A binder at this site on the prevent-host-death protein from Propionibacteriales faced a mixed chemical problem. The surface was rich in acidic side chains, which are costly to strip of water, yet it also offered aromatic rings, small nonpolar residues and exposed backbone.

Target sequence: MTNGTLSYDSVAEARANFKDLSVAASEGRPARYMREGKSVAVVDLDRLVRTVALLHPAKAEVFHEDDAVGLAIPELGLAVEGDTLDDAVVDMVEALRDYAQDWVDHLRTASNHSDNWGVVQIIEGSDDAYLTKWILGQVS

Starting minibinder, 75 residues: RRPVLRLTDPGPGFYDSFQRLVARFREAGSVTREEARRALEEAARRDPEVAEAIADPEDLEAYVRMMLYLVRAAR

The two are predicted to dock like this:
Amino acid sequence: MTNGTLSYDSVAEARANFKDLSVAASEGRPARYMREGKSVAVVDLDRLVRTVALLHPAKAEVFHEDDAVGLAIPELGLAVEGDTLDDAVVDMVEALRDYAQDWVDHLRTASNHSDNWGVVQIIEGSDDAYLTKWILGQVS
Amino acid sequence: RRPVLRLTDPGPGFYDSFQRLVARFREAGSVTREEARRALEEAARRDPEVAEAIADPEDLEAYVRMMLYLVRAAR
């Protein structure tokens, strides 16, 4: 028994031992199984999201206009506008939620969107407060 | 207060068409409001998703501003 690492050779073995995979993931231990010749990791969601968020900053830009605040995330091609920065951030959270839904539903196989899977993990795994911090470059 | 519009609201076809215009203007180095408006109106003649997205003049102007932001963005 390797106390730190769980690795199962098949889906059937992983299914029989899913609790052990889940416990390992929750403790941050390596946990994986093989499916059709590929390794599949079981990872605690909060750990995954925080790691990806540090590696993949939003790189948002703010534009102050006479009567509006613009906010863009160029790598995702998303832009919103609000009366204030706070309003624009609320709008961007909503835009990100919509983007992630579209990605899961039909964009994930498009060559210009498929690489955004990590950002989708951040969006889907974050509450609004954390996503706001990510937009503003305030995650640590 | 301005309406909340997102590039994904009309659908993925509009998103892709919009991003192609942004890429064109980034390569050109800049875009004016009039250039962005004309490009969206021209795209609307070829693409029903664009035409639907910009049918309301206030929505057209919101997408024009978004294009300016994305062209000006450093990344």
């Amino acid at each position: 028994m390797t106390n730190g690492t769980l690795s199962y050779d098949s889906v059937a073995e992983a299914r029989a031992n899913f609790k052990d995979l889940s416990v390992a993931a929750s403790e941050g231990r390596p946990a994986r199984y093989m499916r059709e010749g590929k390794s599949v990791a079981v990872v605690d969601l909060d750990r995954l999201v925080r790691t990806v968020a540090l590696l993949h900053p939003a790189k948002a830009e703010v534009f102050h206009e006479d009567d509006a605040v613009g906010l863009a995330i160029p790598e995702l091609g998303l832009a919103v506008e609000g009366d204030t920065l706070d309003d624009a951030v609320v709008d961007m959270v909503e835009a990100l939620r919509d983007y992630a839904q579209d990605w899961v539903d039909h964009l994930r196989t498009a060559s210009n969107h498929s690489d955004n899977w990590g950002v989708v993990q951040i969006i889907e795994g974050s509450d609004d407060a954390y996503l706001t911090k990510w937009i503003l470059g305030q995650v640590s | 207060r301005r309406p909340v519009l997102r590039l994904t609201d009309p659908g993925p076809g509009f998103y892709d068409s919009f991003q192609r215009l942004v890429a064109r203007f980034r390569e050109a180095g800049s875009v004016t409001r009039e250039e962005a408006r004309r490009a969206l109106e021209e795209a609307a003649r070829r693409d029903p998703e664009v035409a639907e997205a910009i049918a309301d003049p206030e929505d057209l102007e919101a997408y024009v501003r978004m294009m300016l932001y994305l062209v000006r963005a450093a990344r």

At the start, the binder's first strand lay against target Asp91 and Asp98, its first helix reached Asn112 and His113, and its fourth helix covered target strands carrying Phe63, Glu65, Ala79 and Glu81. All structures and binding effects described here were computed, and none was measured. Each candidate was made from the working design, the best so far, and compared with it.

## Candidate 1: position 70

With p.Leu70Gln, computed binding went down. Binder Leu70, in the fourth helix, had rested against target Gly77. The mutant could not be placed reliably, so its contacts were unknown, but a polar amide was probably a poor substitute for leucine in that close fit.

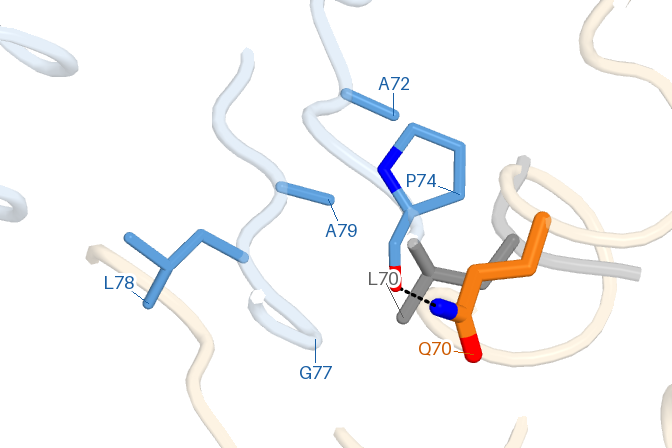
The p.Leu70Gln site near target Pro74, Gly77 and Ala79, with the old side chain gray, the new one orange and target residues blue. Dashes in these pictures mark polar contacts in a single prediction; a bond that most other predictions lack is treated as absent in the text.

## Candidate 2: position 9

The mutation p.Asp9Glu raised computed binding. Neither acid at this binder loop position kept a steady contact with the target, so the contacts did not explain the gain. Glu9 entered the working design.

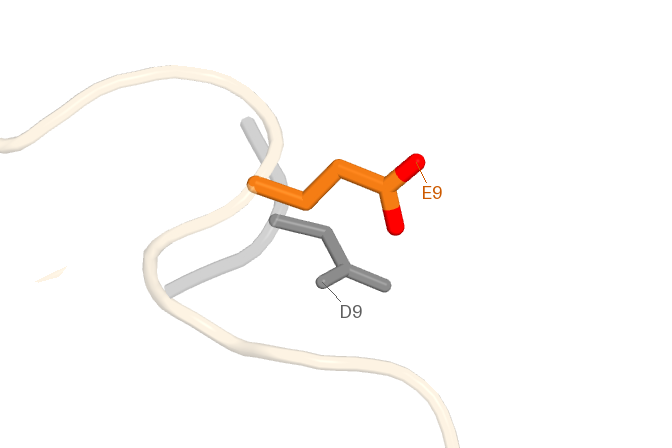
The p.Asp9Glu site, with the old binder overlaid on the new pose and no target residue close enough to draw.

## Candidate 3: position 4

After p.Val4Ile, computed binding held about level. Val4, on the binder's first strand, had touched target Asp91, whereas the larger isoleucine found no lasting partner. That contact apparently mattered little, and valine stayed.

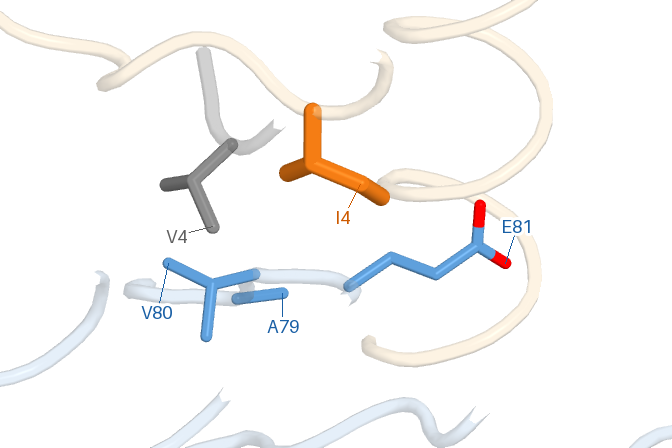
The p.Val4Ile site near target Ala79, Val80 and Glu81, with the old binder overlaid on the new pose.

## Candidate 4: position 69

Computed binding went up with p.Tyr69Trp. In the binder's fourth helix, tyrosine had lain against target Phe63, Gly70, Ala79 and Glu81, hydrogen bonding to Glu81. Tryptophan kept Phe63, Gly70 and Glu81, left Ala79, and both touched and hydrogen bonded to Glu65. Its broader ring plausibly suited the space over a glycine while still offering a donor to an acid.

Elsewhere, binder Arg33 replaced Arg72 in a salt bridge with target Glu65, and binder Thr8 gained packing and a hydrogen bond with target Asp98, which may also have helped. Trp69 was carried forward alongside Glu9.

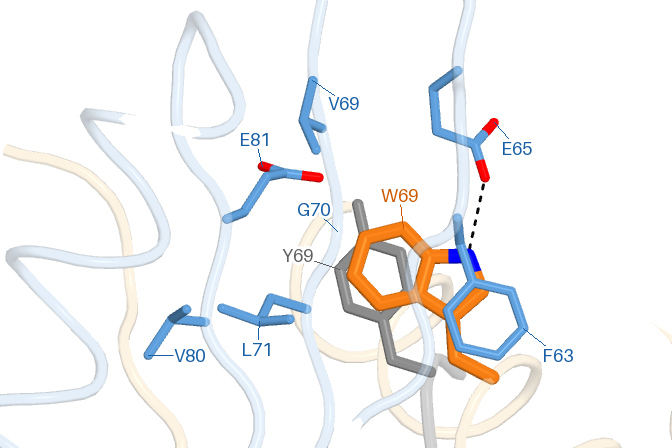
The p.Tyr69Trp site with target Phe63, Glu65, Gly70 and Glu81.

## Candidate 5: position 70

Introducing p.Leu70Arg sent computed binding sharply down. Binder Leu70 had been sitting against target Ala79, and the arginine version gave no trustworthy pose. As with glutamine, the likely trouble was a polar group on a small nonpolar patch, despite the target's overall acidity.

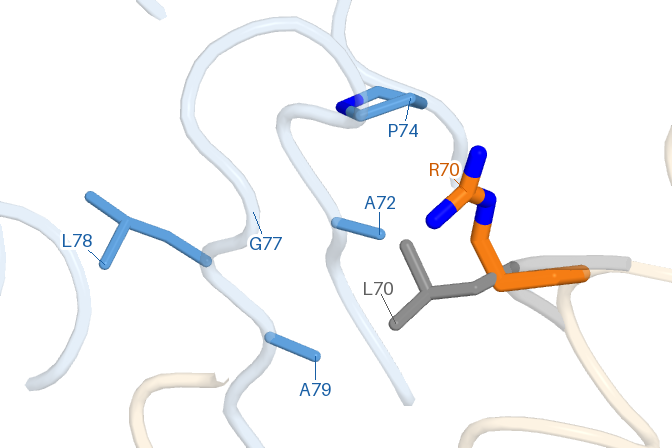
The p.Leu70Arg site with target Pro74, Gly77 and Ala79.

## Candidate 6: position 2

For p.Arg2Leu, computed binding fell. Arg2, in the binder's opening loop, had no stable target contact, while leucine leaned on target Glu81 and the pose shifted. Binder Trp69 gained contacts with target Ala79 and Glu81, but Thr8 traded target Asp98 for Asp102, and Arg33 lost its salt bridge to Glu65. Arginine may have contributed through longer-range attraction to the acidic surface.

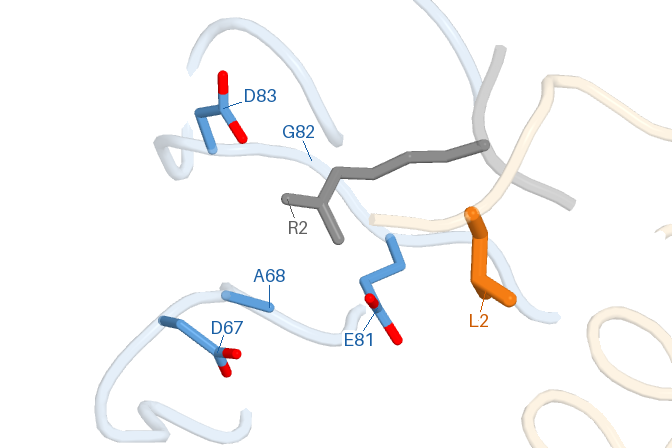
The p.Arg2Leu site with target Asp67, Glu81 and Asp83.

## Candidate 7: position 15

A large drop in computed binding followed p.Tyr15Trp. Tyr15, in the binder's first helix, had hydrogen bonded to the backbone of target Leu76. Tryptophan bonded to the Gly77 backbone instead and pressed against Leu78, Tyr99 and His113, while binder Thr8 stopped packing on target Asp98. The bulkier ring may have disturbed the local fit.

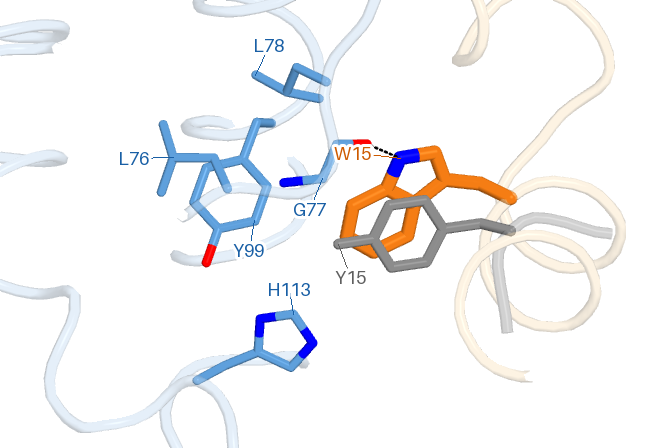
The p.Tyr15Trp site with target Leu76, Gly77, Leu78, Tyr99 and His113.

## Candidate 8: position 2

With p.Arg2Gln, computed binding went down steeply. Unlike the binder's arginine, glutamine settled against target Glu81 and Gly82 and hydrogen bonded to Asp83. Both replacements here added contacts yet fared worse, suggesting that the positive charge was worth more, although the contacts did not explain why glutamine cost so much.

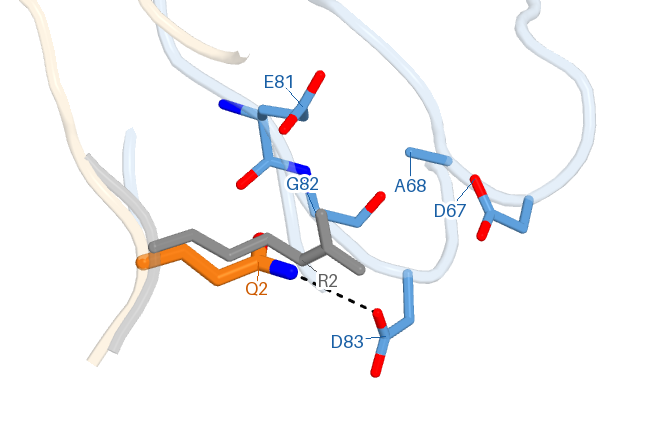
The p.Arg2Gln site with target Glu81, Gly82 and Asp83.

## Candidate 9: position 8

The mutation p.Thr8Phe lowered computed binding. The binder's loop threonine had touched target Asp98 and hydrogen bonded to it. Phenylalanine lay against target Leu78 and Tyr99 instead, and binder Arg6 gained a salt bridge to target Glu94. These gains seemingly failed to make up for the lost hydroxyl.

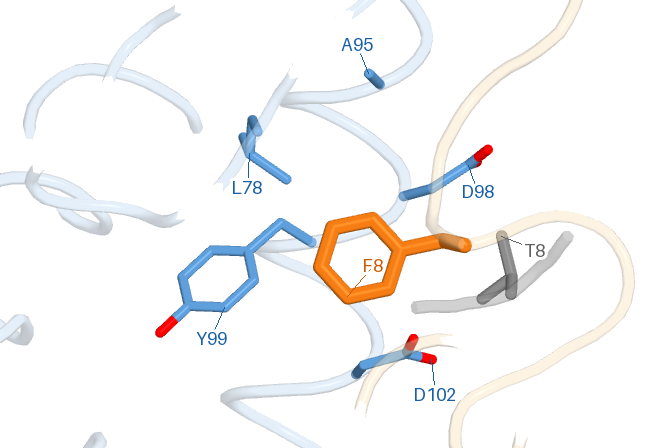
The p.Thr8Phe site with target Leu78, Asp98 and Tyr99.

## Candidate 10: position 6

Computed binding plunged with p.Arg6Val. From the binder's first strand, Arg6 had lain on target Ala95 and formed a salt bridge with Asp98. Valine touched both but could not pair with the charge, probably the main cost. Binder Thr8 also lost its packing against that aspartate.

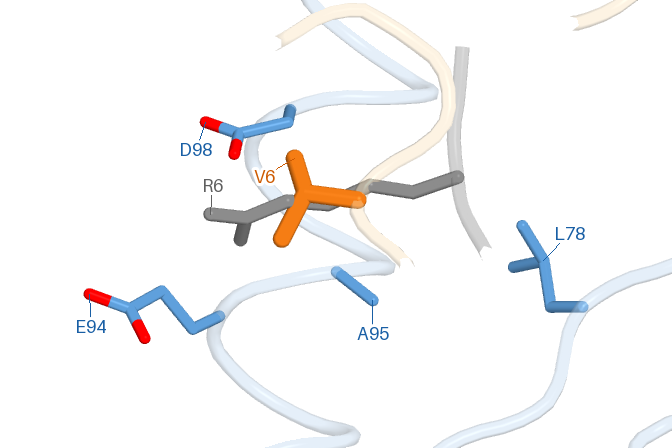
The p.Arg6Val site with target Glu94, Ala95 and Asp98.

## Candidate 11: position 6

After p.Arg6Gln, computed binding was far lower. Glutamine stayed against target Ala95 and hydrogen bonded to its backbone, but the salt bridge was gone. Binder Thr8 also let go of target Asp98, and binder Arg65 of target Glu65. A neutral polar group apparently could not do arginine's job.

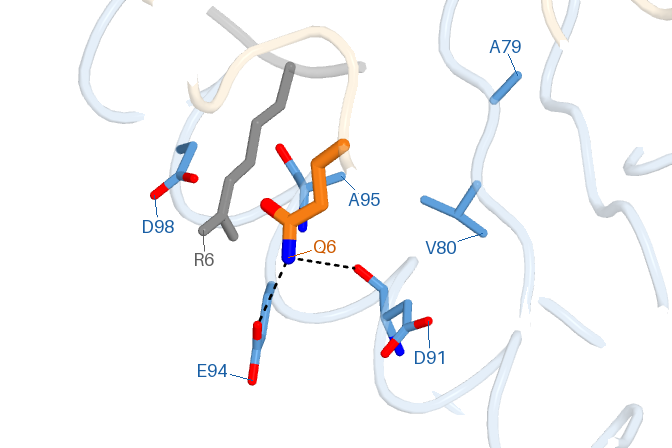
The p.Arg6Gln site near target Asp91, Ala95 and Asp98, with the old binder overlaid on the new pose.

## Candidate 12: position 65

Making p.Arg65Val drove computed binding down heavily. Arg65, in the binder's fourth helix, had touched target Glu65 and formed a salt bridge with Glu81, whereas valine merely rested on Glu81. The pose shifted, breaking the binder's hydrogen bonds from Thr8 to target Asp98 and from Gln19 to target Gly77. New links from binder Asp16 to Asn112 and Arg72 to Glu65 did not compensate. Lost charge and valine's poor fit in helices may both have contributed.

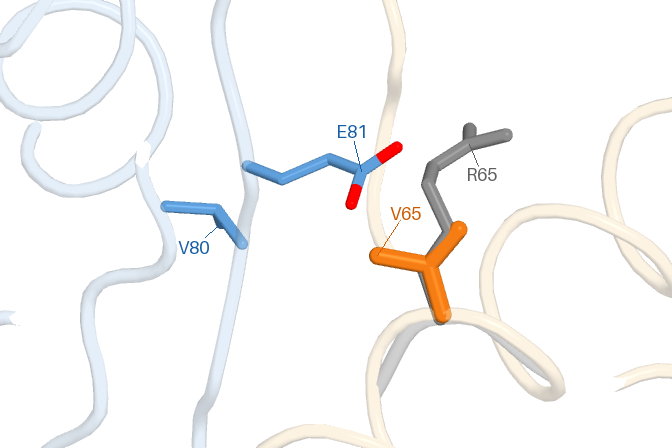
The p.Arg65Val site near target Val80 and Glu81, with the old binder overlaid on the new pose.

## Candidate 13: position 66

With p.Met66Leu came a steep fall in computed binding. Methionine, also in the binder's fourth helix, had nestled against target Ala79 and Val80, and the mutant had no dependable pose. Both side chains are nonpolar, so methionine's flexible, unbranched shape may have made the difference.

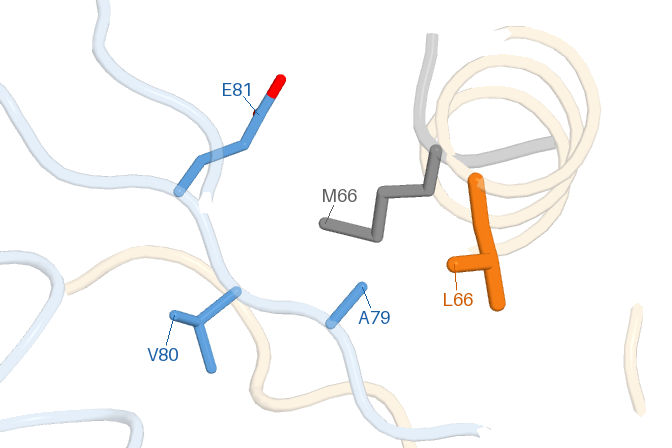
The p.Met66Leu site with target Ala79, Val80 and Glu81.

## Candidate 14: position 6

Computed binding declined with p.Arg6Phe. The ring lay against target Asp98, but the salt bridge and Ala95 contact disappeared, as did binder Thr8's hydrogen bond to Asp98. The loss was smaller than with valine or glutamine, yet every replacement pointed to a need for positive charge.

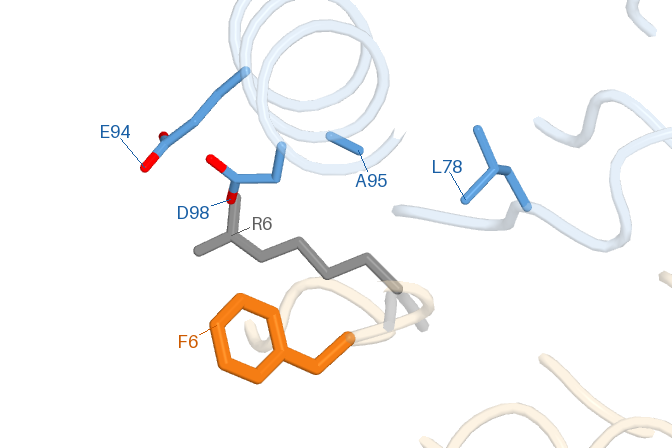
The p.Arg6Phe site with target Glu94, Ala95 and Asp98.

## Candidate 15: position 7

The mutation p.Leu7His brought computed binding down. The binder's loop leucine had no persistent target contact, while histidine reached target Leu107, and binder Arg2 bonded to the target's Asp67 backbone. However, binder Thr8 lost hold of target Asp98 and Gln19 stopped packing on Gly77, which perhaps outweighed the gains.

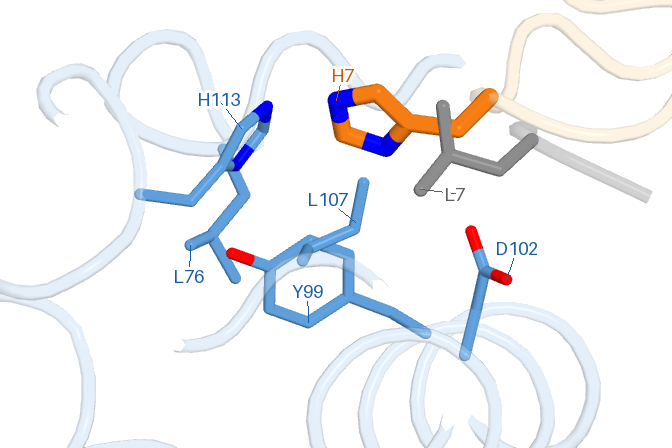
The p.Leu7His site with target Tyr99, Leu107 and His113.

## Candidate 16: position 24

With p.Arg24Leu, computed binding rose. Neither side chain at this position in the binder's first helix engaged the target steadily, leaving the gain unexplained by contacts. Leu24 joined Glu9 and Trp69 in the working design.

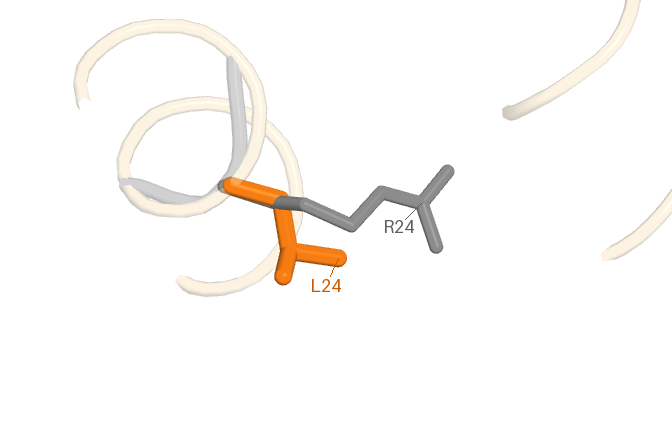
The p.Arg24Leu site, with the old binder overlaid on the new pose and no target residue close enough to draw.

## Candidate 17: position 20

After p.Arg20Tyr, computed binding dropped sharply. Neither residue, again in the binder's first helix, held a target contact. Binder Tyr15 gained a hydrogen bond to the target's Gly77 backbone, Gln19 stopped packing there, and binder Arg33 came to rest on target Glu65. These changes did not account for so large a loss.

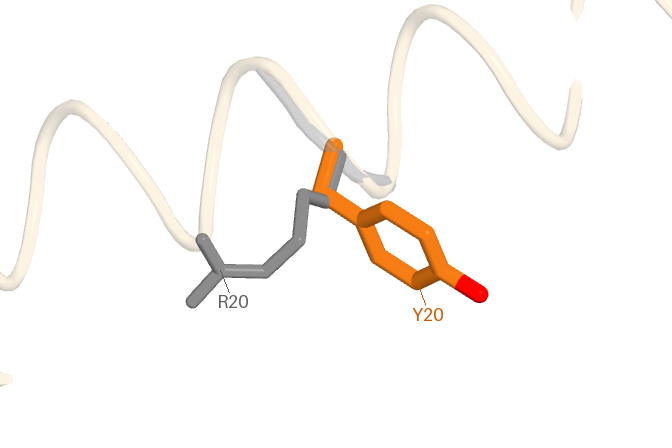
The p.Arg20Tyr site, with the old binder overlaid on the new pose and no target residue close enough to draw.

## What the target wanted

The best design was candidate 16, carrying p.Asp9Glu/p.Arg24Leu/p.Tyr69Trp. Its computed binding was far above that of the start, and its interface was predicted with confidence.

Final sequence: RRPVLRLTEPGPGFYDSFQRLVALFREAGSVTREEARRALEEAARRDPEVAEAIADPEDLEAYVRMMLWLVRAAR

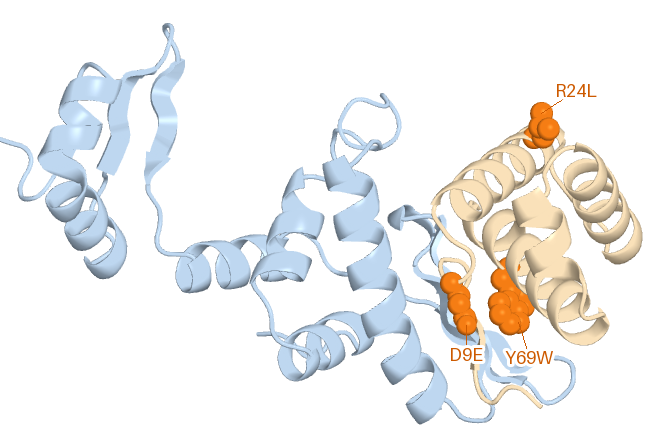
The final complex, with the target pale blue, the binder pale orange and the mutated side chains as orange spheres.

In this model, the backbones of binder Pro3, Leu5 and Leu7 paired with those of target Asp83, Glu81 and Ala79. Around that pairing, the predictions favored positive charges meeting acids: binder Arg6 at target Asp91 and Asp98, and binder Arg65 at target Asp66 and Glu81.

They also favored closely fitted nonpolar side chains on the binder's fourth helix, with Met66 on target Ala79 and Val80, Leu70 on Gly77 and Ala79, and Trp69 over Phe63 and Gly70 while bonding to Glu65. Hydroxyl groups were preferred at binder Thr8, facing target Asp98, and Tyr15, facing the Leu76 backbone. Binder Glu9, Leu24, Arg2 and Arg20 were favored without steady contacts.

The predictions argued against neutral replacements for binder arginines 2, 6, 20 and 65, polar groups at 70, leucine at 66, histidine at 7, and bulkier side chains at 8 and 15. Extra contacts alone were a poor guide to computed binding, especially when an existing salt bridge or hydrogen bond was given up for them.